Side-chain changes in a minibinder against a Shewanella reductase

The starting design is a 74-residue minibinder that rests its third and fourth helices against peptide-methionine (S)-S-oxide reductase from Shewanella. All structures and binding outcomes here are computed predictions, not experimental measurements.

Target sequence: MPAKIALSGTCYWCLQAVLDHMKGISNTRIGWYQHESDKFEVVTADWDPRQLPLAELLRVHLCMFCQGSAHALRSRYPHGIYFDNPDTIAEARGLLEQNPQASHLHVAATRELIAADERYQHLFLRYPGLPFCRRIVAPQMEVFFNEFSDLSRTATTTEMDTD

Starting binder sequence: MTIFEIMERVAREIKSPADVESGKRYAAREGRNLTEADFDEAYRRLLEKYSGEKLAYLIPVADYADEEAERARQ

The two are predicted to dock like this:
């Protein structure tokens, strides 16, 4: 059974776009986790650790979503990764302790997602030509494909074999 | 006005999804002469200041204004 995970650290459209192109990741959804009187953006997904090892998932997160703290409001974009299994949380914390650049990445349990409206899901896949996607999301996708090509899906629409 | 100042005014007026269309018209009119760099900066500042449903309403407004300003430059 795939595990359920969530990630936070940058805008959820950017998070979802990257996750939609990762091996071992499926069923992504953007939304929010509640924190006190406020909410912060997350993307939830199903994760298959046989296809995407935990260490590699953490490496992508640290590289892609914990860098460039251009967003001054950490309460809205906390650097976090969330798992549905306490053993996975413990293993992730153990791996992160070995990396001095990982001190700011929060590891915790998944929560109930406050899902964003369906019309906002998969913005980059549906509307890659929108200015936001071209100016904000696409540059992050280029970094992902350049740095993590072996973890990326070759997911092009041409892979469909209809005949 | 900067595109961010335009968007802050839009943000004050948007109370529901229905307000997005009027916001688009306002932002496109006021932002007609703005450059690509102006819009790049605006997206960064919007992501910094806003989140949740408010941000979800503002991005389509900024996108529309950006596209209209680009058309005006052609």
């Amino acid at each position: 059974m795939p595990a359920k995970i969530a990630l936070s650290g940058t805008c959820y459209w950017c998070l979802q776009a990257v996750l939609d192109h990762m091996k071992g990741i499926s069923n992504t959804r953007i939304g929010w986790y509640q924190h006190e009187s406020d909410k912060f953006e997350v993307v939830t997904a199903d994760w298959d650790p046989r296809q995407l090892p935990l260490a590699e998932l953490l490496r992508v997160h640290l590289c892609m979503f914990c860098q460039g703290s251009a967003h001054a409001l950490r309460s809205r974009y906390p650097h976090g990764i969330y798992f549905d299994n306490p053993d996975t949380i413990a293993e992730a914390r153990g791996l992160l302790e070995q990396n001095p650049q990982a001190s700011h990445l929060h590891v915790a349990a998944t929560r109930e997602l406050i899902a964003a409206d369906e019309r906002y899901q998969h913005l980059f896949l549906r509307y890659p030509g929108l200015p936001f996607c071209r100016r904000i999301v696409a540059p992050q996708m280029e970094v992902f494909f350049n740095e993590f090509s072996d973890l990326s899906r070759t997911a092009t629409t041409t892979e469909m074999d209809t005949d | 006005m900067t595109i961010f100042e335009i968007m802050e005014r839009v943000a004050r007026e948007i109370k529901s999804p229905a307000d997005v269309e009027s916001g688009k018209r306002y932002a496109a009119r006021e932002g007609r002469n703005l450059t690509e760099a102006d819009f790049d900066e605006a997206y960064r500042r919007l992501l910094e200041k806003y989140s949740g449903e408010k941000l979800a309403y503002l991005i389509p407004v900024a996108d529309y204004a950006d596209e209209e300003a680009e058309r005006a430059r052609q």

From helix 3, binder Y43 and L47 lie against target F132 and I136, while D40 forms a salt bridge with target R135. From helix 4, A56 meets target Y120, I59 contacts W13 and F132, and D63, D66 and E67 gather around target P131.

The first step introduces A56P, and the predicted outcome is a large decline in binding. The alanine sits against target Y120, whereas the proline variant cannot be placed reliably. Proline lacks a backbone amide hydrogen and may distort helix 4.

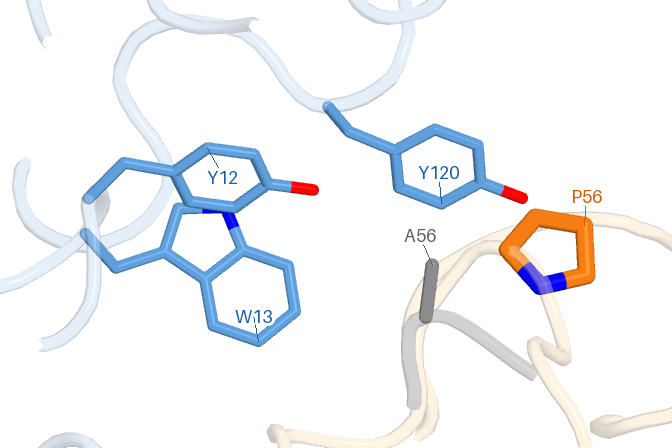
A56P beside target Y12, W13 and Y120, with the old side chain gray, the new one orange and target residues blue. Here and below, any dashes link polar atoms that lie close in one sampled model; some don't hold up in repeat predictions, and the text doesn't count them.

Y57D is modelled next and appears to impair binding severely. The tyrosine only grazes target Y120, yet with aspartate no convincing complex forms. So faint a contact does not explain the loss.

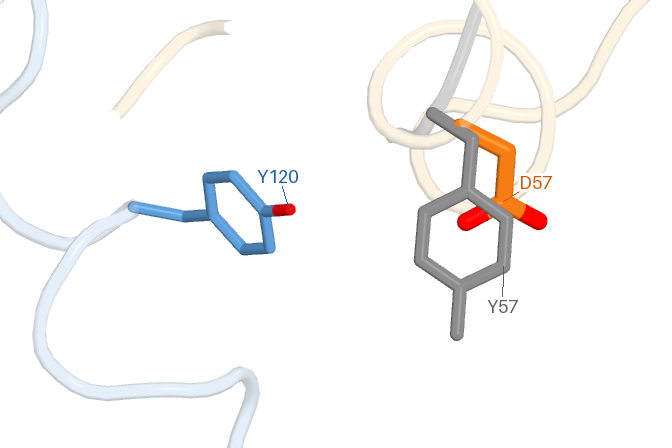
Y57D beside target Y120.

Predicted binding for E36D is stronger than for the starting design. Glutamate at this helix 3 position simply leans on target R135; aspartate keeps that contact and adds a salt bridge and a backbone hydrogen bond. The shorter chain probably positions its charge better. Binder F39 also meets R135, and this variant becomes the working design.

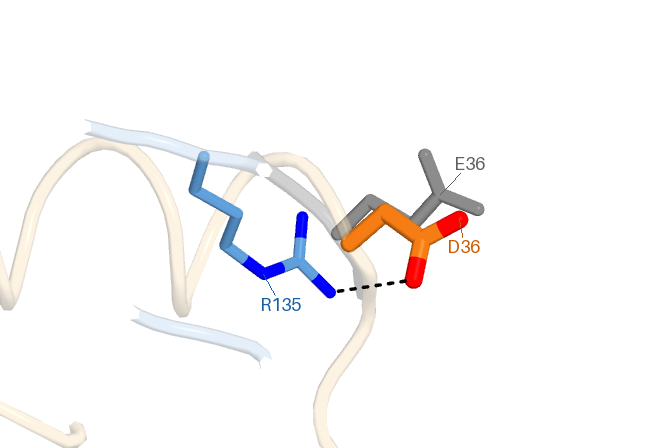
E36D beside target R135.

With D36Q/E53Y/D63Y, the computed hold is far looser and the binder's placement uncertain. The mutations remove acids that pair with target R135 and K39 and hydrogen-bond to the F132 backbone, respectively. Any of these losses could matter.

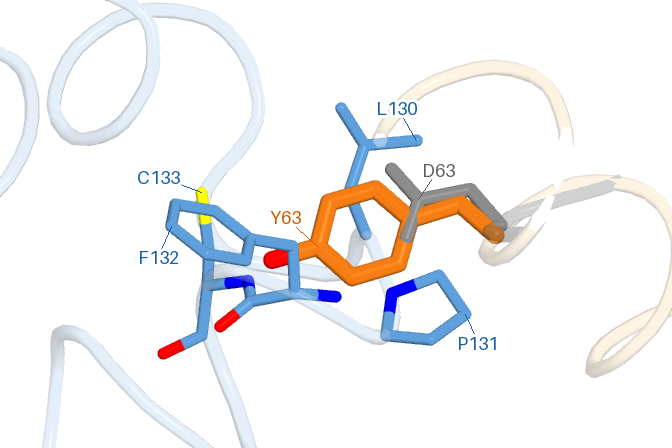
D63Y laid onto the earlier design's pose, beside target L130, P131, F132 and C133.

The binder carrying D40E/E48T/G52A is predicted to fall far short of the working design, and finds no dependable pose. Beforehand, D40 pairs with target R135, the E48 backbone bonds to H71 and A72, and the G52 backbone bonds to E41. The loop may need glycine's flexibility, but this step cannot isolate that.

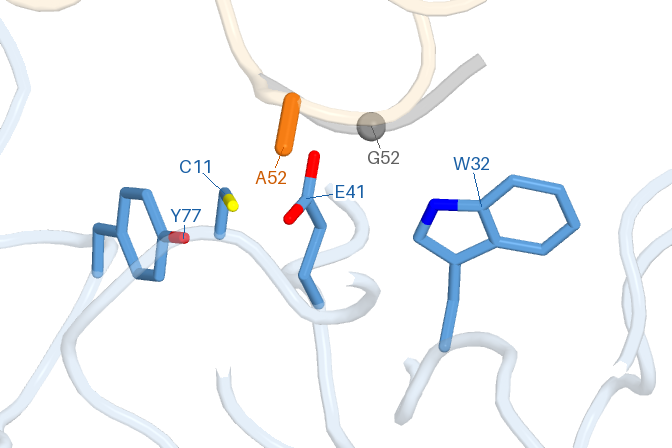
G52A laid onto the earlier design's pose, beside target C11, W32, E41 and Y77.

The next step makes L47M/K49E/P60E, and predicted binding improves. L47 lies against target C11, F132 and I136, whereas M47 only brushes C11, R76 and Y77; position 49 stays marginal. Where P60 has no lasting contact, E60 forms a salt bridge with target R119 and both touches and hydrogen-bonds to Y120. This plausibly helps, although credit cannot be assigned within the trio. All three are carried forward.

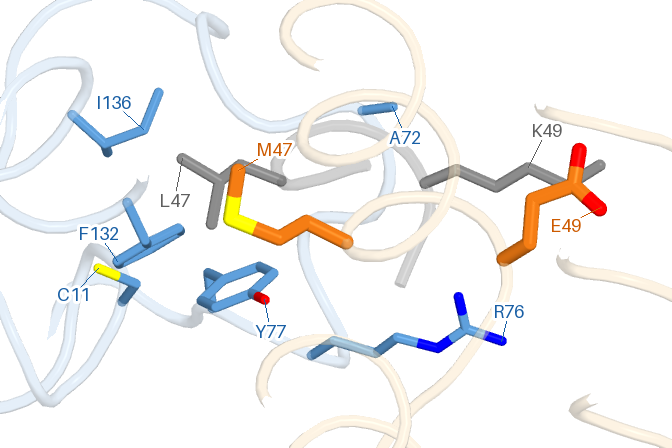
L47M/K49E beside target C11, A72, R76, Y77, F132 and I136.

When modelled, E48L/L55A/E60H appears to weaken binding greatly. L48 gains contact with target L73, while A55 loses leucine's light touch on E41 and Y77. H60 stays against target Y120 but lacks the hydrogen bond and the R119 salt bridge, and binder E53 loses its bridge to K39. The polar losses may outweigh the added packing.

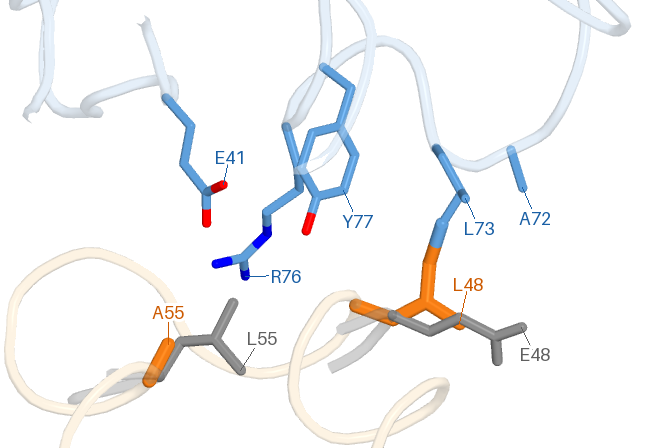
E48L/L55A beside target E41, A72, L73, R76 and Y77.

Computed binding strength for E67L is higher than for the working design. Both side chains rest on target P131 from helix 4, so the gain may reflect a better match between leucine and the nonpolar proline ring. The mutation is kept.

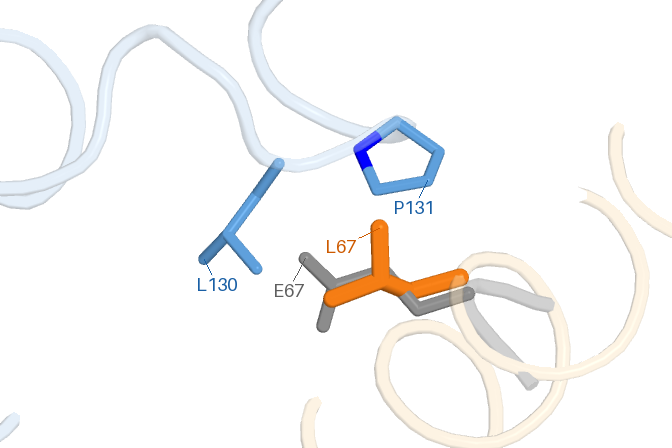
E67L beside target L130 and P131.

E70M leaves the predicted hold much looser. The glutamate, further along helix 4, bridges to target R134 and R135, whereas methionine settles against P131. Nonpolar contact apparently cannot replace charge pairing here.

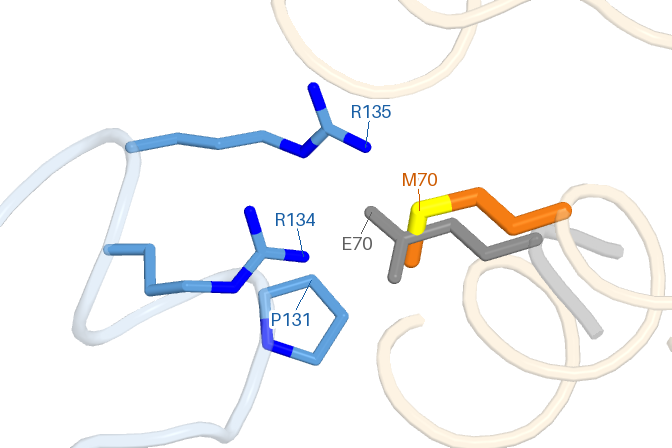
E70M beside target P131, R134 and R135.

Carrying F39L, the binder is expected to underperform the working design by a wide margin. In helix 3, phenylalanine only skims target R135, and leucine actually makes fuller contact. The interface offers no clear explanation; the ring may support the binder's own fold.

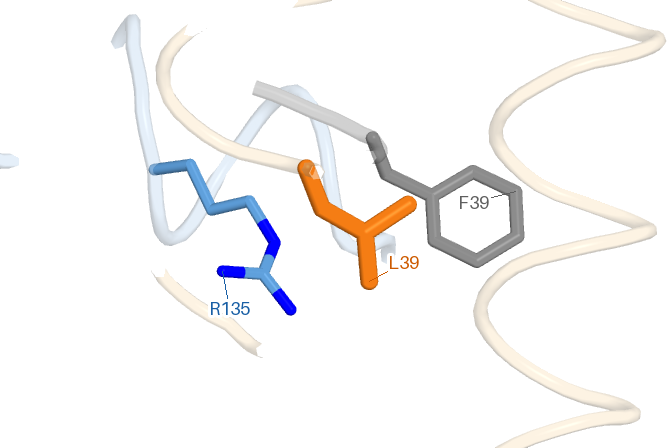
F39L beside target R135.

The mutation Y43M brings a decline in predicted binding. Methionine reaches the same target residues as tyrosine, F132 and I136, suggesting that a rigid aromatic ring suits this hydrophobic patch better than a flexible chain.

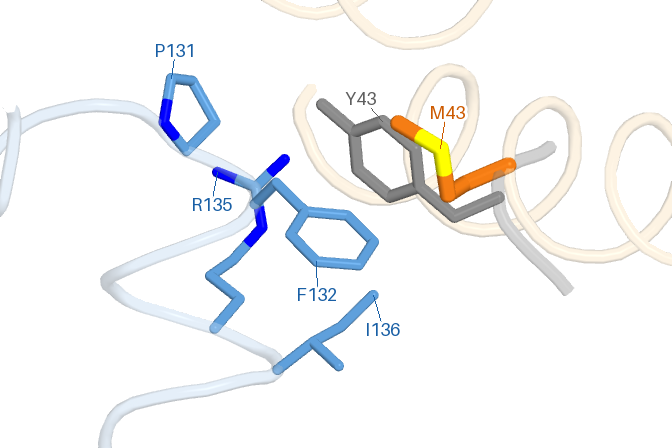
Y43M beside target P131, F132, R135 and I136.

Modelled alone, D40E appears to impair binding. Either acid lies against target R135 and forms a salt bridge with it, so the contacts do not distinguish them. The longer chain may cost more to hold in place.

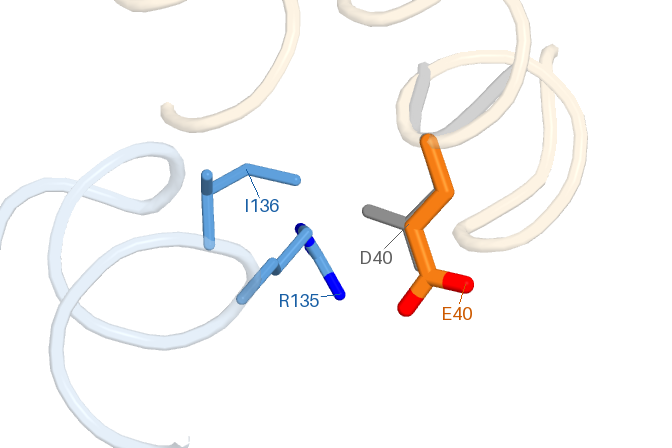
D40E beside target R135 and I136.

Predicted binding for M47Y is about level with the working design. Tyrosine, in helix 3, replaces methionine's glancing contacts with closer packing against target C11, Y77 and F132. The added contact brings no evident benefit, and M47 stays.

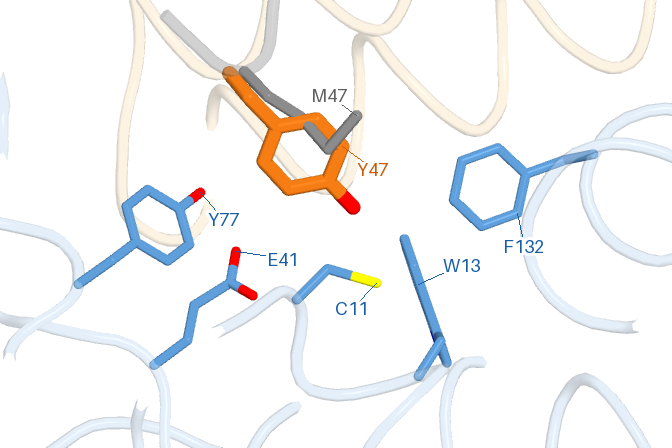
M47Y beside target C11, W13, E41, Y77 and F132.

With Y50F/A56E/E60W, the modelled grip is far looser. Loop position 50 remains peripheral. E56 extends beyond alanine's contact with target Y120 to Y12, W13 and W32, hydrogen-bonding to Y12. W60 still touches Y120 but gives up the hydrogen bond and the R119 salt bridge, and binder E53 loses its pairing with K39. Both the lost bridges and a charge placed among aromatic rings could contribute.

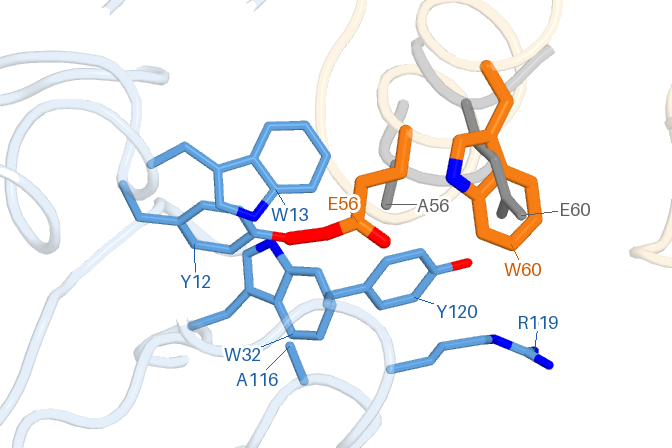
A56E/E60W beside target Y12, W13, W32, A116, R119 and Y120.

The binder with E60D is predicted to bind far less well than the working design. Aspartate retains the charge but loses glutamate's contacts with target R119 and Y120, presumably because it is too short. This isolates position 60 and supports the idea that it contributes to the earlier combined outcomes.

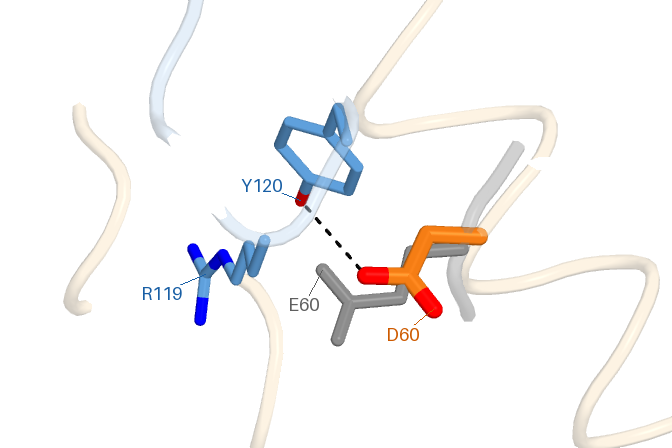
E60D beside target R119 and Y120.

Introducing D40E/L55K/Y57F produces a decline in computed binding. K55 turns leucine's faint contact with target E41 into a salt bridge, and F57 rests on Y120 as tyrosine does. However, binder E40 and E53 lose their bridges to R135 and K39, and the E48 backbone releases R76. Since D40E is unfavorable alone, the effects of the other mutations remain unresolved.

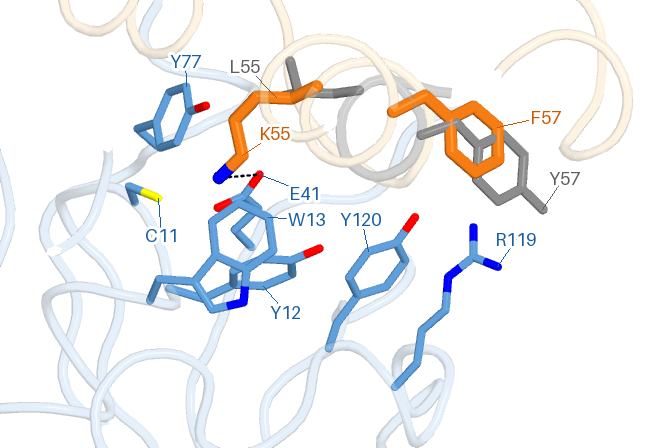
L55K/Y57F beside target C11, Y12, W13, E41, Y77, R119 and Y120.

The best design overall carries E36D/L47M/K49E/P60E/E67L. It is predicted to bind far better than the start, with a confidently modelled interface.

Final binder sequence: MTIFEIMERVAREIKSPADVESGKRYAAREGRNLTDADFDEAYRRLMEEYSGEKLAYLIEVADYADLEAERARQ

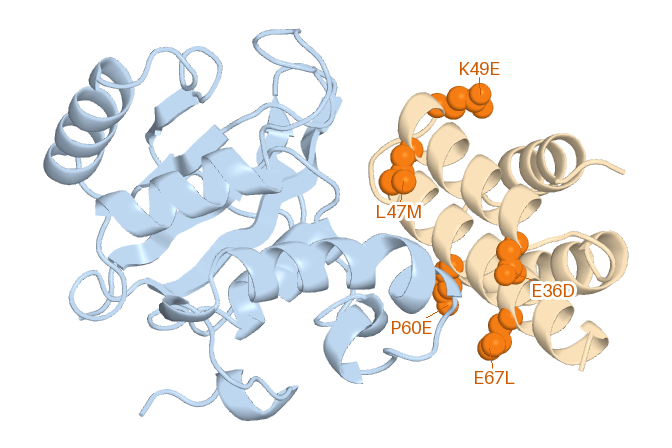
The whole final complex, with the target pale blue, the binder pale orange and side chains that differ from the start as orange spheres.

Against this target, the predictions favor acids of suitable length around a hydrophobic center. Binder D36, D40, D66 and E70 surround target R135, with E70 also reaching R134, while E60 engages R119 and Y120. Aspartate is preferred to glutamate at 36 and 40, and the reverse holds at 60. Binder E53 pairs with target K39 and D63 bonds to the F132 backbone, though neither is tested alone.

For nonpolar contact, the predictions favor tyrosine at binder position 43 against target F132 and I136, leucine at 67 against P131, and alanine at 56 beside Y120. Binder I59, never varied, covers target W13 and F132, and position 47 accepts methionine or tyrosine. The changes to avoid are proline at 56, aspartate at 57, leucine in place of F39, and trading the salt bridges at 60 or 70 for packing alone.